# A nanobody against a RelE/StbE toxin: strand edge and helical patch

How does a binder cover greasy side chains while satisfying the charges and backbone groups beside them? That is the problem at this site on a bacterial type II toxin-antitoxin mRNA interferase of the RelE/StbE family, where a strand lies next to helices bearing both hydrophobic residues and lysines.

Target: MQYILSKQFKKDFSKLPKTTKAKALIALELFTQDPNHPTLRIHALRGKWAGHFSLDVTGDTRAIYFVVEEGIVRFVTIGSHSQLYK

Starting nanobody: QVQLVESGGGLVQAGGSLRLSCAASGATDDLNWMTWFRQAPGKEREFVAAVDLFSGTTTYLPSVKGRFTISRDNAKNTVYLQMSSLKPEDTAVYYCGGSTTSSNPRSLRQDYWGQGTQVTVSS

This is the structural model for those sequences.
């Protein structure tokens, strides 16, 4: 699995606490190696995020992506559950 | 569009040191990896070292690990290859590659290439 990081994702990532940044990097690496790994809890989103997927970073922090083509995704944002779904 | 320009190549004696630079310009926010490759005469281009511009993670060809160090100056969009304990077998044209995806940095399918800089190590 490959990914592209949007400018907005990089901006939102830069605002995260240091420990959350570290967990995000671990989650991104795991996603490239095994996107089906159960800790990522990947699932399709609905509503305003229709056509997008959620990837777990922490208990509360999620990364949001969409599929560009087979084997390549684009991460569009990262943040807490309340920030992403308000 | 990204442009990559290598510099710092030259002639050096075995055991010596050299520092290569790769300056990136243009839409550099799109880059995820910057990678050094090399190509000796009559040989295929081979991976040398890479840095993930987002995470800072580095990886090296085993035969250069401990002798070469890749680093980045974030403010200047420049990646360096510090080469020490140089050997005649390190003689090659050194190329900078750039990738916009998280793809394997060891791949010869880089999105962007520099023109190359010659490194010659004499015995």
């Amino acid at each position: 699995m490959q990914y592209i990081l949007s400018k907005q994702f990089k901006k939102d990532f830069s605002k995260l606490p240091k420990t959350t940044k570290a967990k995000a990097l671990i989650a991104l690496e795991l996603f490239t190696q095994d996107p089906n790994h159960p800790t990522l809890r990947i699932h399709a989103l609905r509503g305003k995020w229709a056509g997008h997927f959620s990837l777990d970073v922490t208990g509360d922090t999620r990364a949001i992506y969409f599929v560009v083509e087979e084997g390549i995704v684009r991460f569009v944002t990262i943040g807490s559950h309340s920030q992403l779904y308000k | 569009q990204v442009q990559l320009v290598e510099s710092g190549g030259g002639l050096v004696q075995a055991g010596g040191s050299l520092r290569l630079s790769c300056a990136a310009s243009g839409a550099t926010d799109d880059l995820n990896w910057m990678t050094w490759f090399r190509q000796a005469p009559g040989k295929e281009r081979e991976f040398v070292a890479a840095v993930d511009l987002f995470s800072g993670t580095t990886t090296y060809l085993p035969s250069v690990k401990g002798r070469f160090t890749i680093s980045r100056d974030n403010a200047k969009n420049t990646v360096y290859l510090q080469m020490s304990s140089l050997k005649p077998e390190d003689t090659a044209v050194y190329y900078c590659g750039g990738s916009t995806t998280s793809s394997n940095p060891r791949s010869l399918r880089q999105d962007y290439w520099g023109q190359g800089t010659q490194v010659t190590v004499s015995s």

All structures and binding effects here are computed rather than measured, and may be mistaken. Numbering is sequential along each chain, not by an antibody scheme. Each design mutates the working design, the best so far, and replaces it only by improving on it. The starting nanobody has no reliably modelled position on the target.

## CDR3 and CDR2

Would T100Y with T101D count as affinity maturation? No, predicted affinity erodes. These mutations add a ring and a negative charge to CDR3, but neither version docks reliably, so contacts cannot explain the loss.

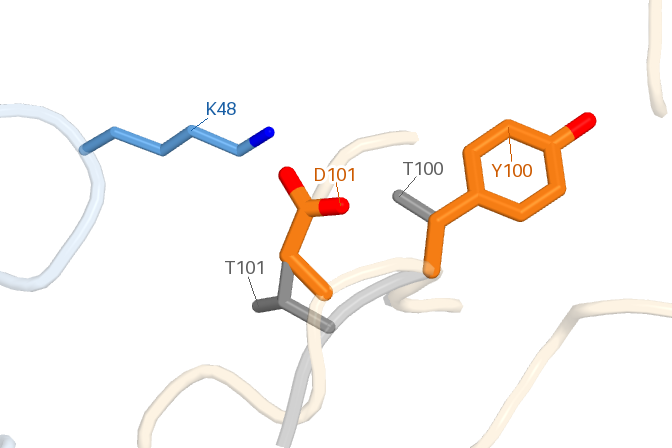
T100Y and T101D near target K48, with the old binder laid onto the new pose, old side chains gray, new ones orange and target residues blue. These views use one predicted model apiece and draw its polar contacts as dashes; some don't hold up in repeat predictions, and the text doesn't count them.

What do S55T, T100D and T101S do to affinity? They lower it, by prediction. CDR2 gains a methyl group while CDR3 becomes more polar, and the binder still has no settled position from which to read a cause.

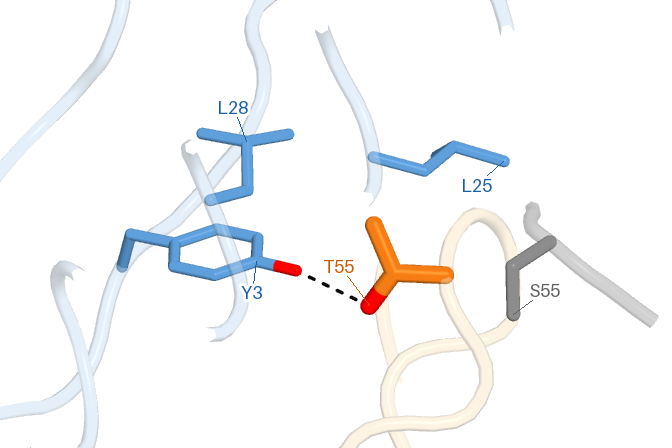
S55T with target Y3, L25 and L28.

Is binding gained or reduced with S55T, T100V and S103Q? Predicted binding is gained, and this becomes the working design. A defined complex emerges: T55 rests against target L25, V100 grazes target Y3 and I4, and Q103 brushes target Q2. The added nonpolar surface plausibly suits these neighbours, although S55T also appears in the previous design and cannot guarantee a gain.

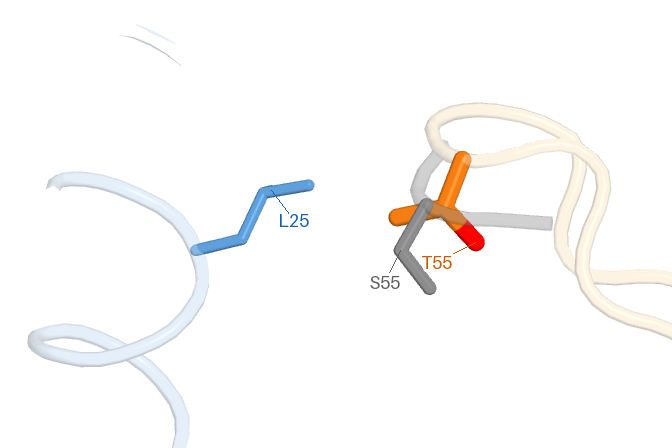
S55T beside target L25.

## The helical patch and CDR1

What is the verdict on D29F, F54L and T55L? Very unfavorable: modelled binding is much weaker. In the working design, D29 of CDR1 forms a salt bridge with target K7 and a backbone hydrogen bond to target K10, while F54 of CDR2 nestles among target L5, K10, F13 and L25. Removing both the charge and that ring may be why the docking becomes uncertain.

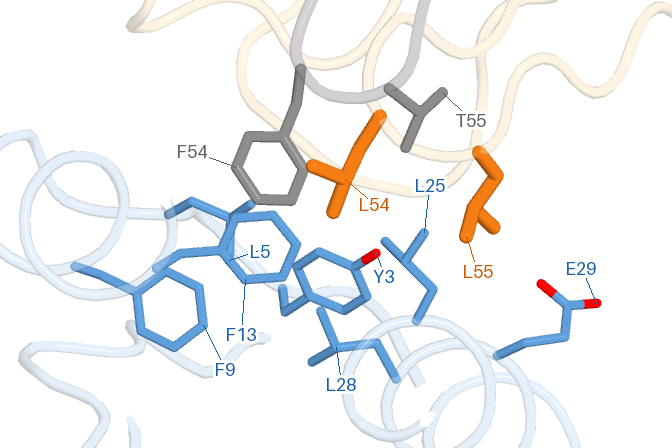
F54L and T55L with target Y3, L5, F13 and L25.

Do D30E and F54I reduce affinity? Yes, it is predicted to fall sharply, and no dependable complex remains. Binder D30 only skims target R74, so the likelier cost is at position 54, where branched isoleucine cannot reproduce a broad, flat ring.

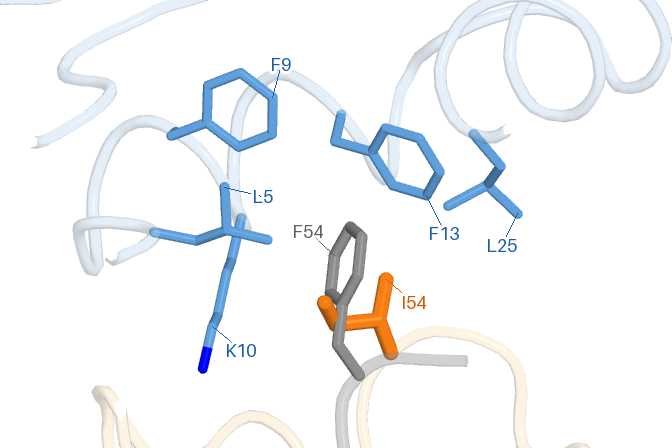
F54I among target L5, F9, K10, F13 and L25.

What becomes of affinity with D29W and V100W? The computed affinity drops. One tryptophan removes the acid paired with target K7, and the other adds bulk where valine lightly meets target Y3 and I4. Either could account for the unresolved placement.

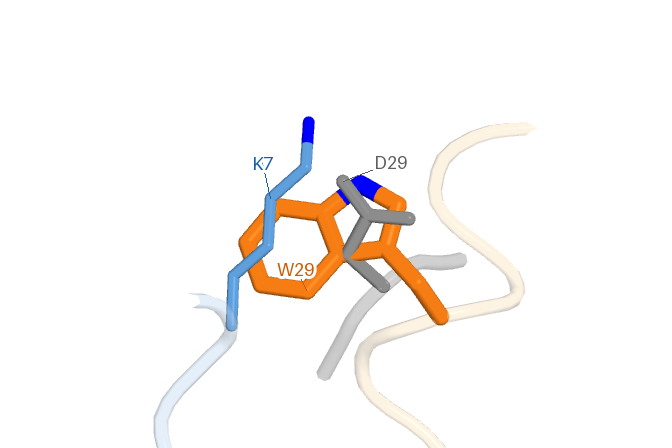
D29W near target K7.

Would D29L, T55L and V100S mature affinity? No, they are expected to erode it severely. The salt-bridging acid goes again, a longer side chain replaces the one against target L25, and position 100 turns polar. The docking is unreliable even with F54 intact, so that ring alone seems insufficient.

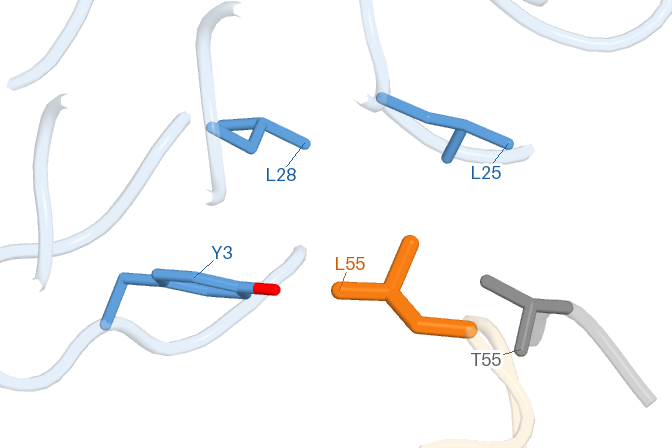
T55L with target Y3, L25 and L28.

What do F54R and V100T do to affinity? They lower it in the prediction, which no longer settles on a complex. Arginine brings positive charge to a greasy patch bordered by target K10, and threonine puts a hydroxyl where valine approaches target I4. Both look like chemical mismatches.

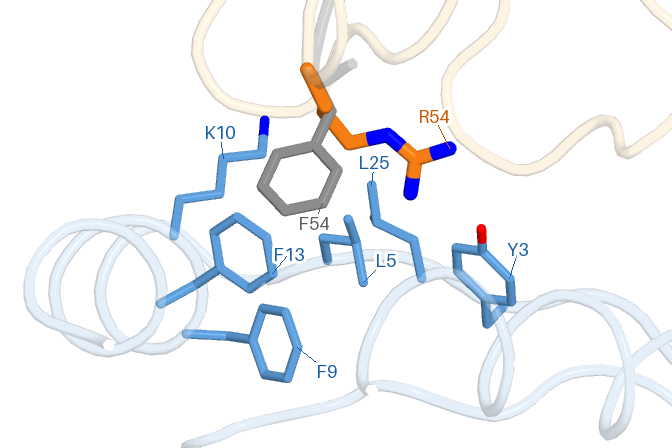
F54R laid onto the earlier pose, with target L5, K10, F13 and L25.

Is binding gained or reduced with N32L and T55V? Predicted binding gains greatly, and both mutations enter the working design. In CDR1, N32 only grazes target Y3 and L5, whereas L32 sits firmly against that tyrosine. V55 keeps threonine's contact with target L25 and adds target F13. Each mutation trades a polar group for hydrocarbon, which probably suits this surface, though their shares cannot be separated.

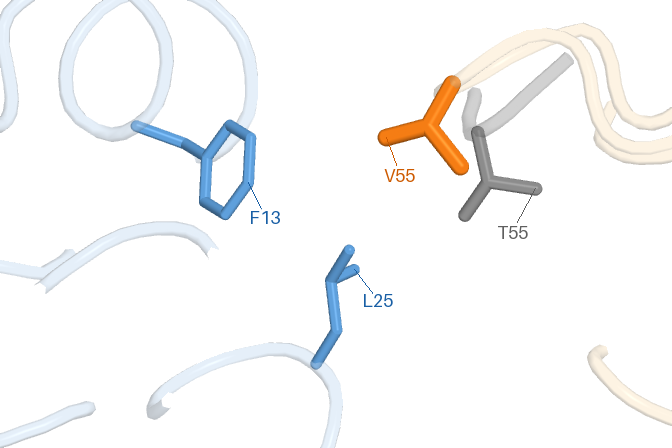
T55V with target F13 and L25.

What is the verdict on D29Y, L32I and F54W? Strongly unfavorable for modelled binding. The contacts of all three positions, including L32 against target Y3, give way to an uncertain docking. Tryptophan is aromatic but may be too large for the space F54 fills; the other mutations could equally contribute.

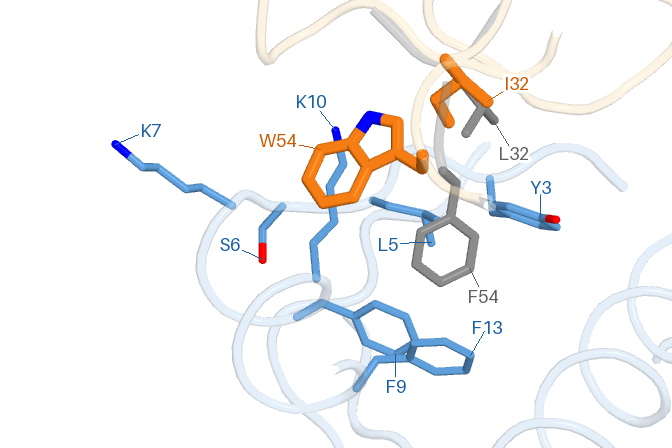
F54W and L32I laid onto the earlier pose, with target Y3, L5, K10 and F13.

## The strand edge and its surroundings

Do T101M and Q103Y reduce affinity? Yes, the predicted decrease is large. In CDR3, T101 hydrogen-bonds to target Q2 and lies against target Q2 and I4; M101 gives these up for target I72. Yet Y103 improves on glutamine's glancing touch, pressing on target Q2 with a backbone hydrogen bond. Binder D30, L31 and S102 also gain contacts, with target I4, K10 and Q2 respectively. Losing threonine's fit may outweigh all this, but the contacts do not explain so large a drop.

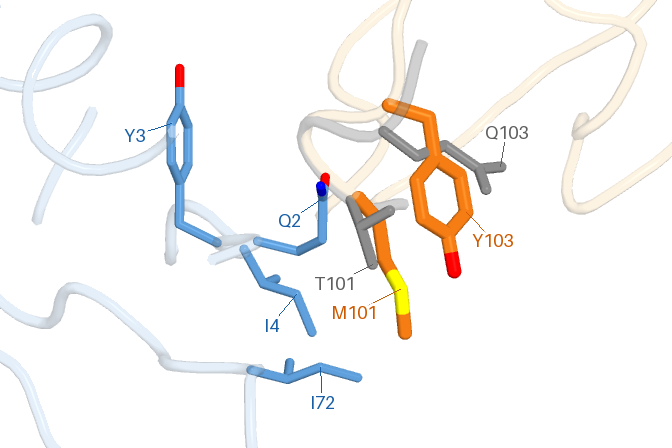
T101M and Q103Y with target Q2, Y3, I4 and I72.

What becomes of affinity with F54L, V100L and S102D? The computed affinity falls steeply, with no trustworthy docking. S102 lies against target Y3, pairs with it backbone to backbone and makes a further hydrogen bond to its backbone. Aspartate may sit poorly so near a strand's carbonyls, but the lost F54 ring and bulkier L100 are also suspects.

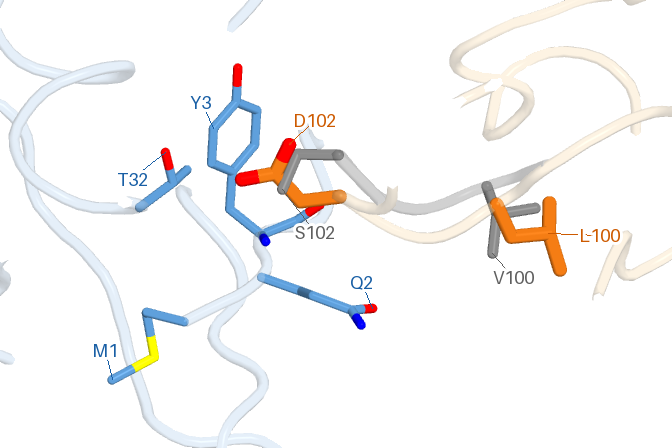
S102D and V100L laid onto the earlier pose, with target M1, Q2, Y3 and T32.

Would D30E with D52N count as affinity maturation? Yes, predicted affinity matures, and the working design takes both. D30 has no lasting contact, but E30, one methylene longer, forms a salt bridge with target R74 and lies along target I4 and S6. Binder L31 gains a backbone hydrogen bond to target K10 and V100 closes on target I4, while V55 leaves target F13.

Position 52 in CDR2 makes no persistent contact either way, so glutamate's reach is the more visible explanation, though removing a charge could help indirectly. The result also casts more suspicion on F54I, the earlier partner of D30E.

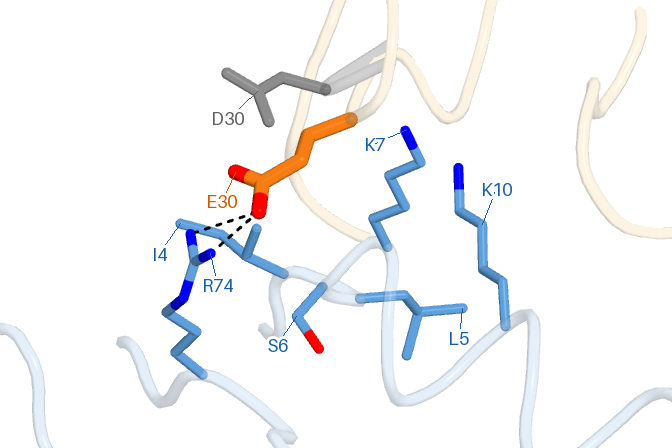
D30E with target I4, S6 and R74.

What do V55I and V100A do to affinity? They lower the predicted value. I55 still meets target L25, but F54 no longer does, perhaps crowded by its larger neighbour. Alanine only brushes target Y3 and I4, giving up valine's firm contact with the isoleucine.

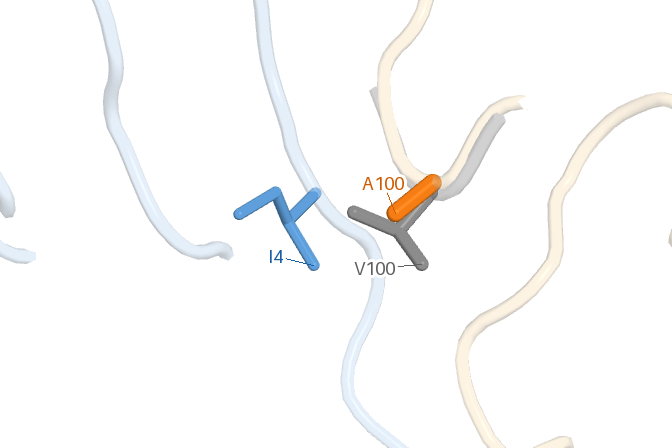
V100A beside target I4.

Is binding gained or reduced with F54M, T101D and S102N? It is greatly reduced in the model, and the binder's position becomes doubtful. Flexible methionine replaces the ring on the helical patch as both small hydroxyl side chains facing target Q2 and Y3 change. Disturbing the two regions together may be too much.

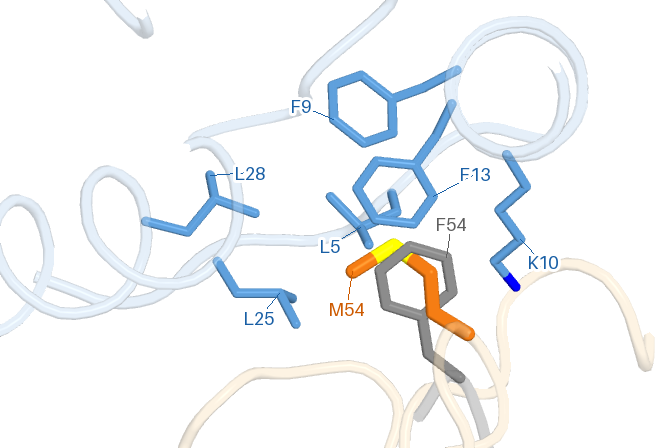
F54M with target L5, K10, F13 and L25.

What is the verdict on F54V and S102F? Very unfavorable, with far weaker predicted binding and no clear docking. Valine probably underfills the helical patch, while phenylalanine may obstruct the close approach needed to pair with the backbone of target Y3.

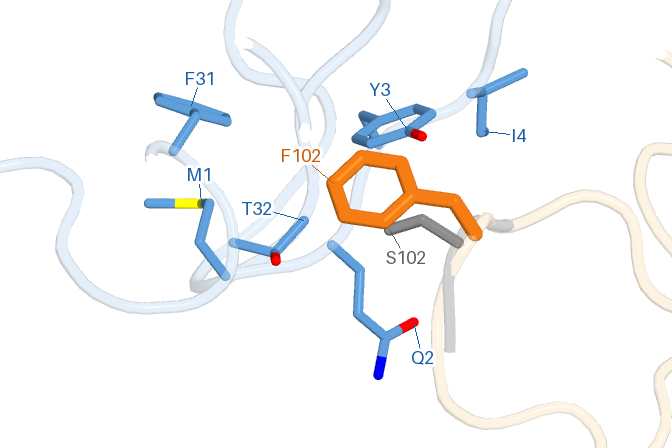
S102F laid onto the earlier pose, with target Q2, Y3, F31 and T32.

Do D29E, V100I and S102N reduce affinity? Yes, computed affinity decreases, although the complex holds. Like D29, binder E29 lies against target K7 and makes a backbone hydrogen bond to target K10. I100 still meets target I4, and N102 keeps the backbone pairing with target Y3, along with another hydrogen bond to that residue. Such similar contacts leave the decline unexplained.

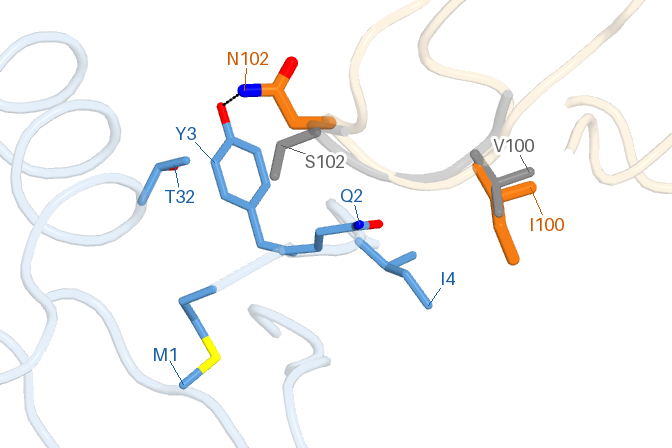
S102N and V100I with target Q2, Y3 and I4.

What becomes of affinity with L31F and S102L? It is predicted to drop sharply, and the placement turns uncertain. In the working design both positions make backbone hydrogen bonds, L31 with target K10 and S102 with target Y3. Larger side chains could break those bonds by holding the chains apart.

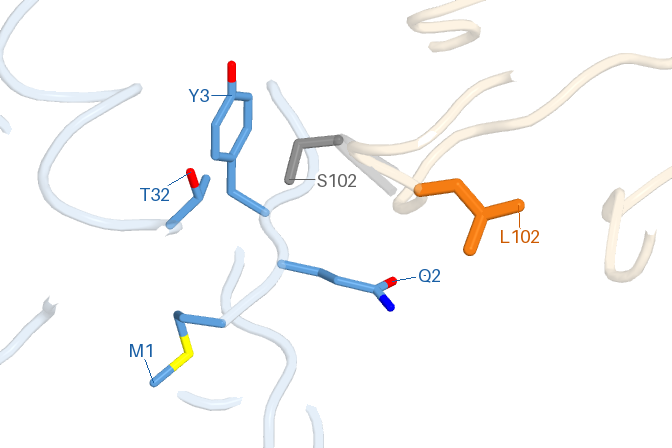
S102L laid onto the earlier pose, with target M1, Q2, Y3 and T32.

## What this target asks of a binder

The best design carries D30E, N32L, D52N, S55V, T100V and S103Q. It has a confidently modelled interface and is predicted to bind far better than the starting nanobody.

Its sequence: QVQLVESGGGLVQAGGSLRLSCAASGATDELLWMTWFRQAPGKEREFVAAVNLFVGTTTYLPSVKGRFTISRDNAKNTVYLQMSSLKPEDTAVYYCGGSVTSQNPRSLRQDYWGQGTQVTVSS

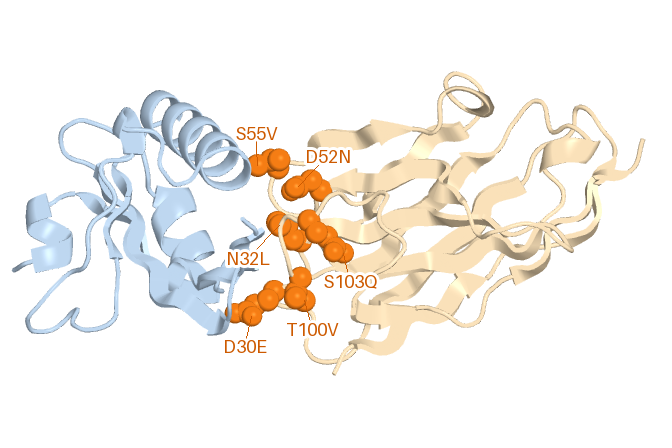
The whole final complex, with the target pale blue, the binder pale orange and side chains that differ from the start as orange spheres.

Every design changes several residues, so preferences at single positions are inferences. On the helical patch, the predictions favor binder F54 against target L5, K10, F13 and L25, with compact, nonpolar V55 beside it. Every design replacing that phenylalanine fares worse.

Along the strand, they favor modest CDR3 side chains: V100 on target I4, T101 and Q103 at target Q2, and small S102 pairing with the backbone of target Y3.

In CDR1, they favor acids near the target's basic residues, with D29 beside target K7 and E30 reaching target R74, while L31 keeps its backbone bond to target K10. L32 accompanies a large gain, although its contact with target Y3 is not evident in the final model.

The predictions argue against hydrophobic replacements at binder position 29, bulk or negative charge at 102, and larger or more polar residues at 55 and 100. Extra contacts alone do not ensure better predicted binding.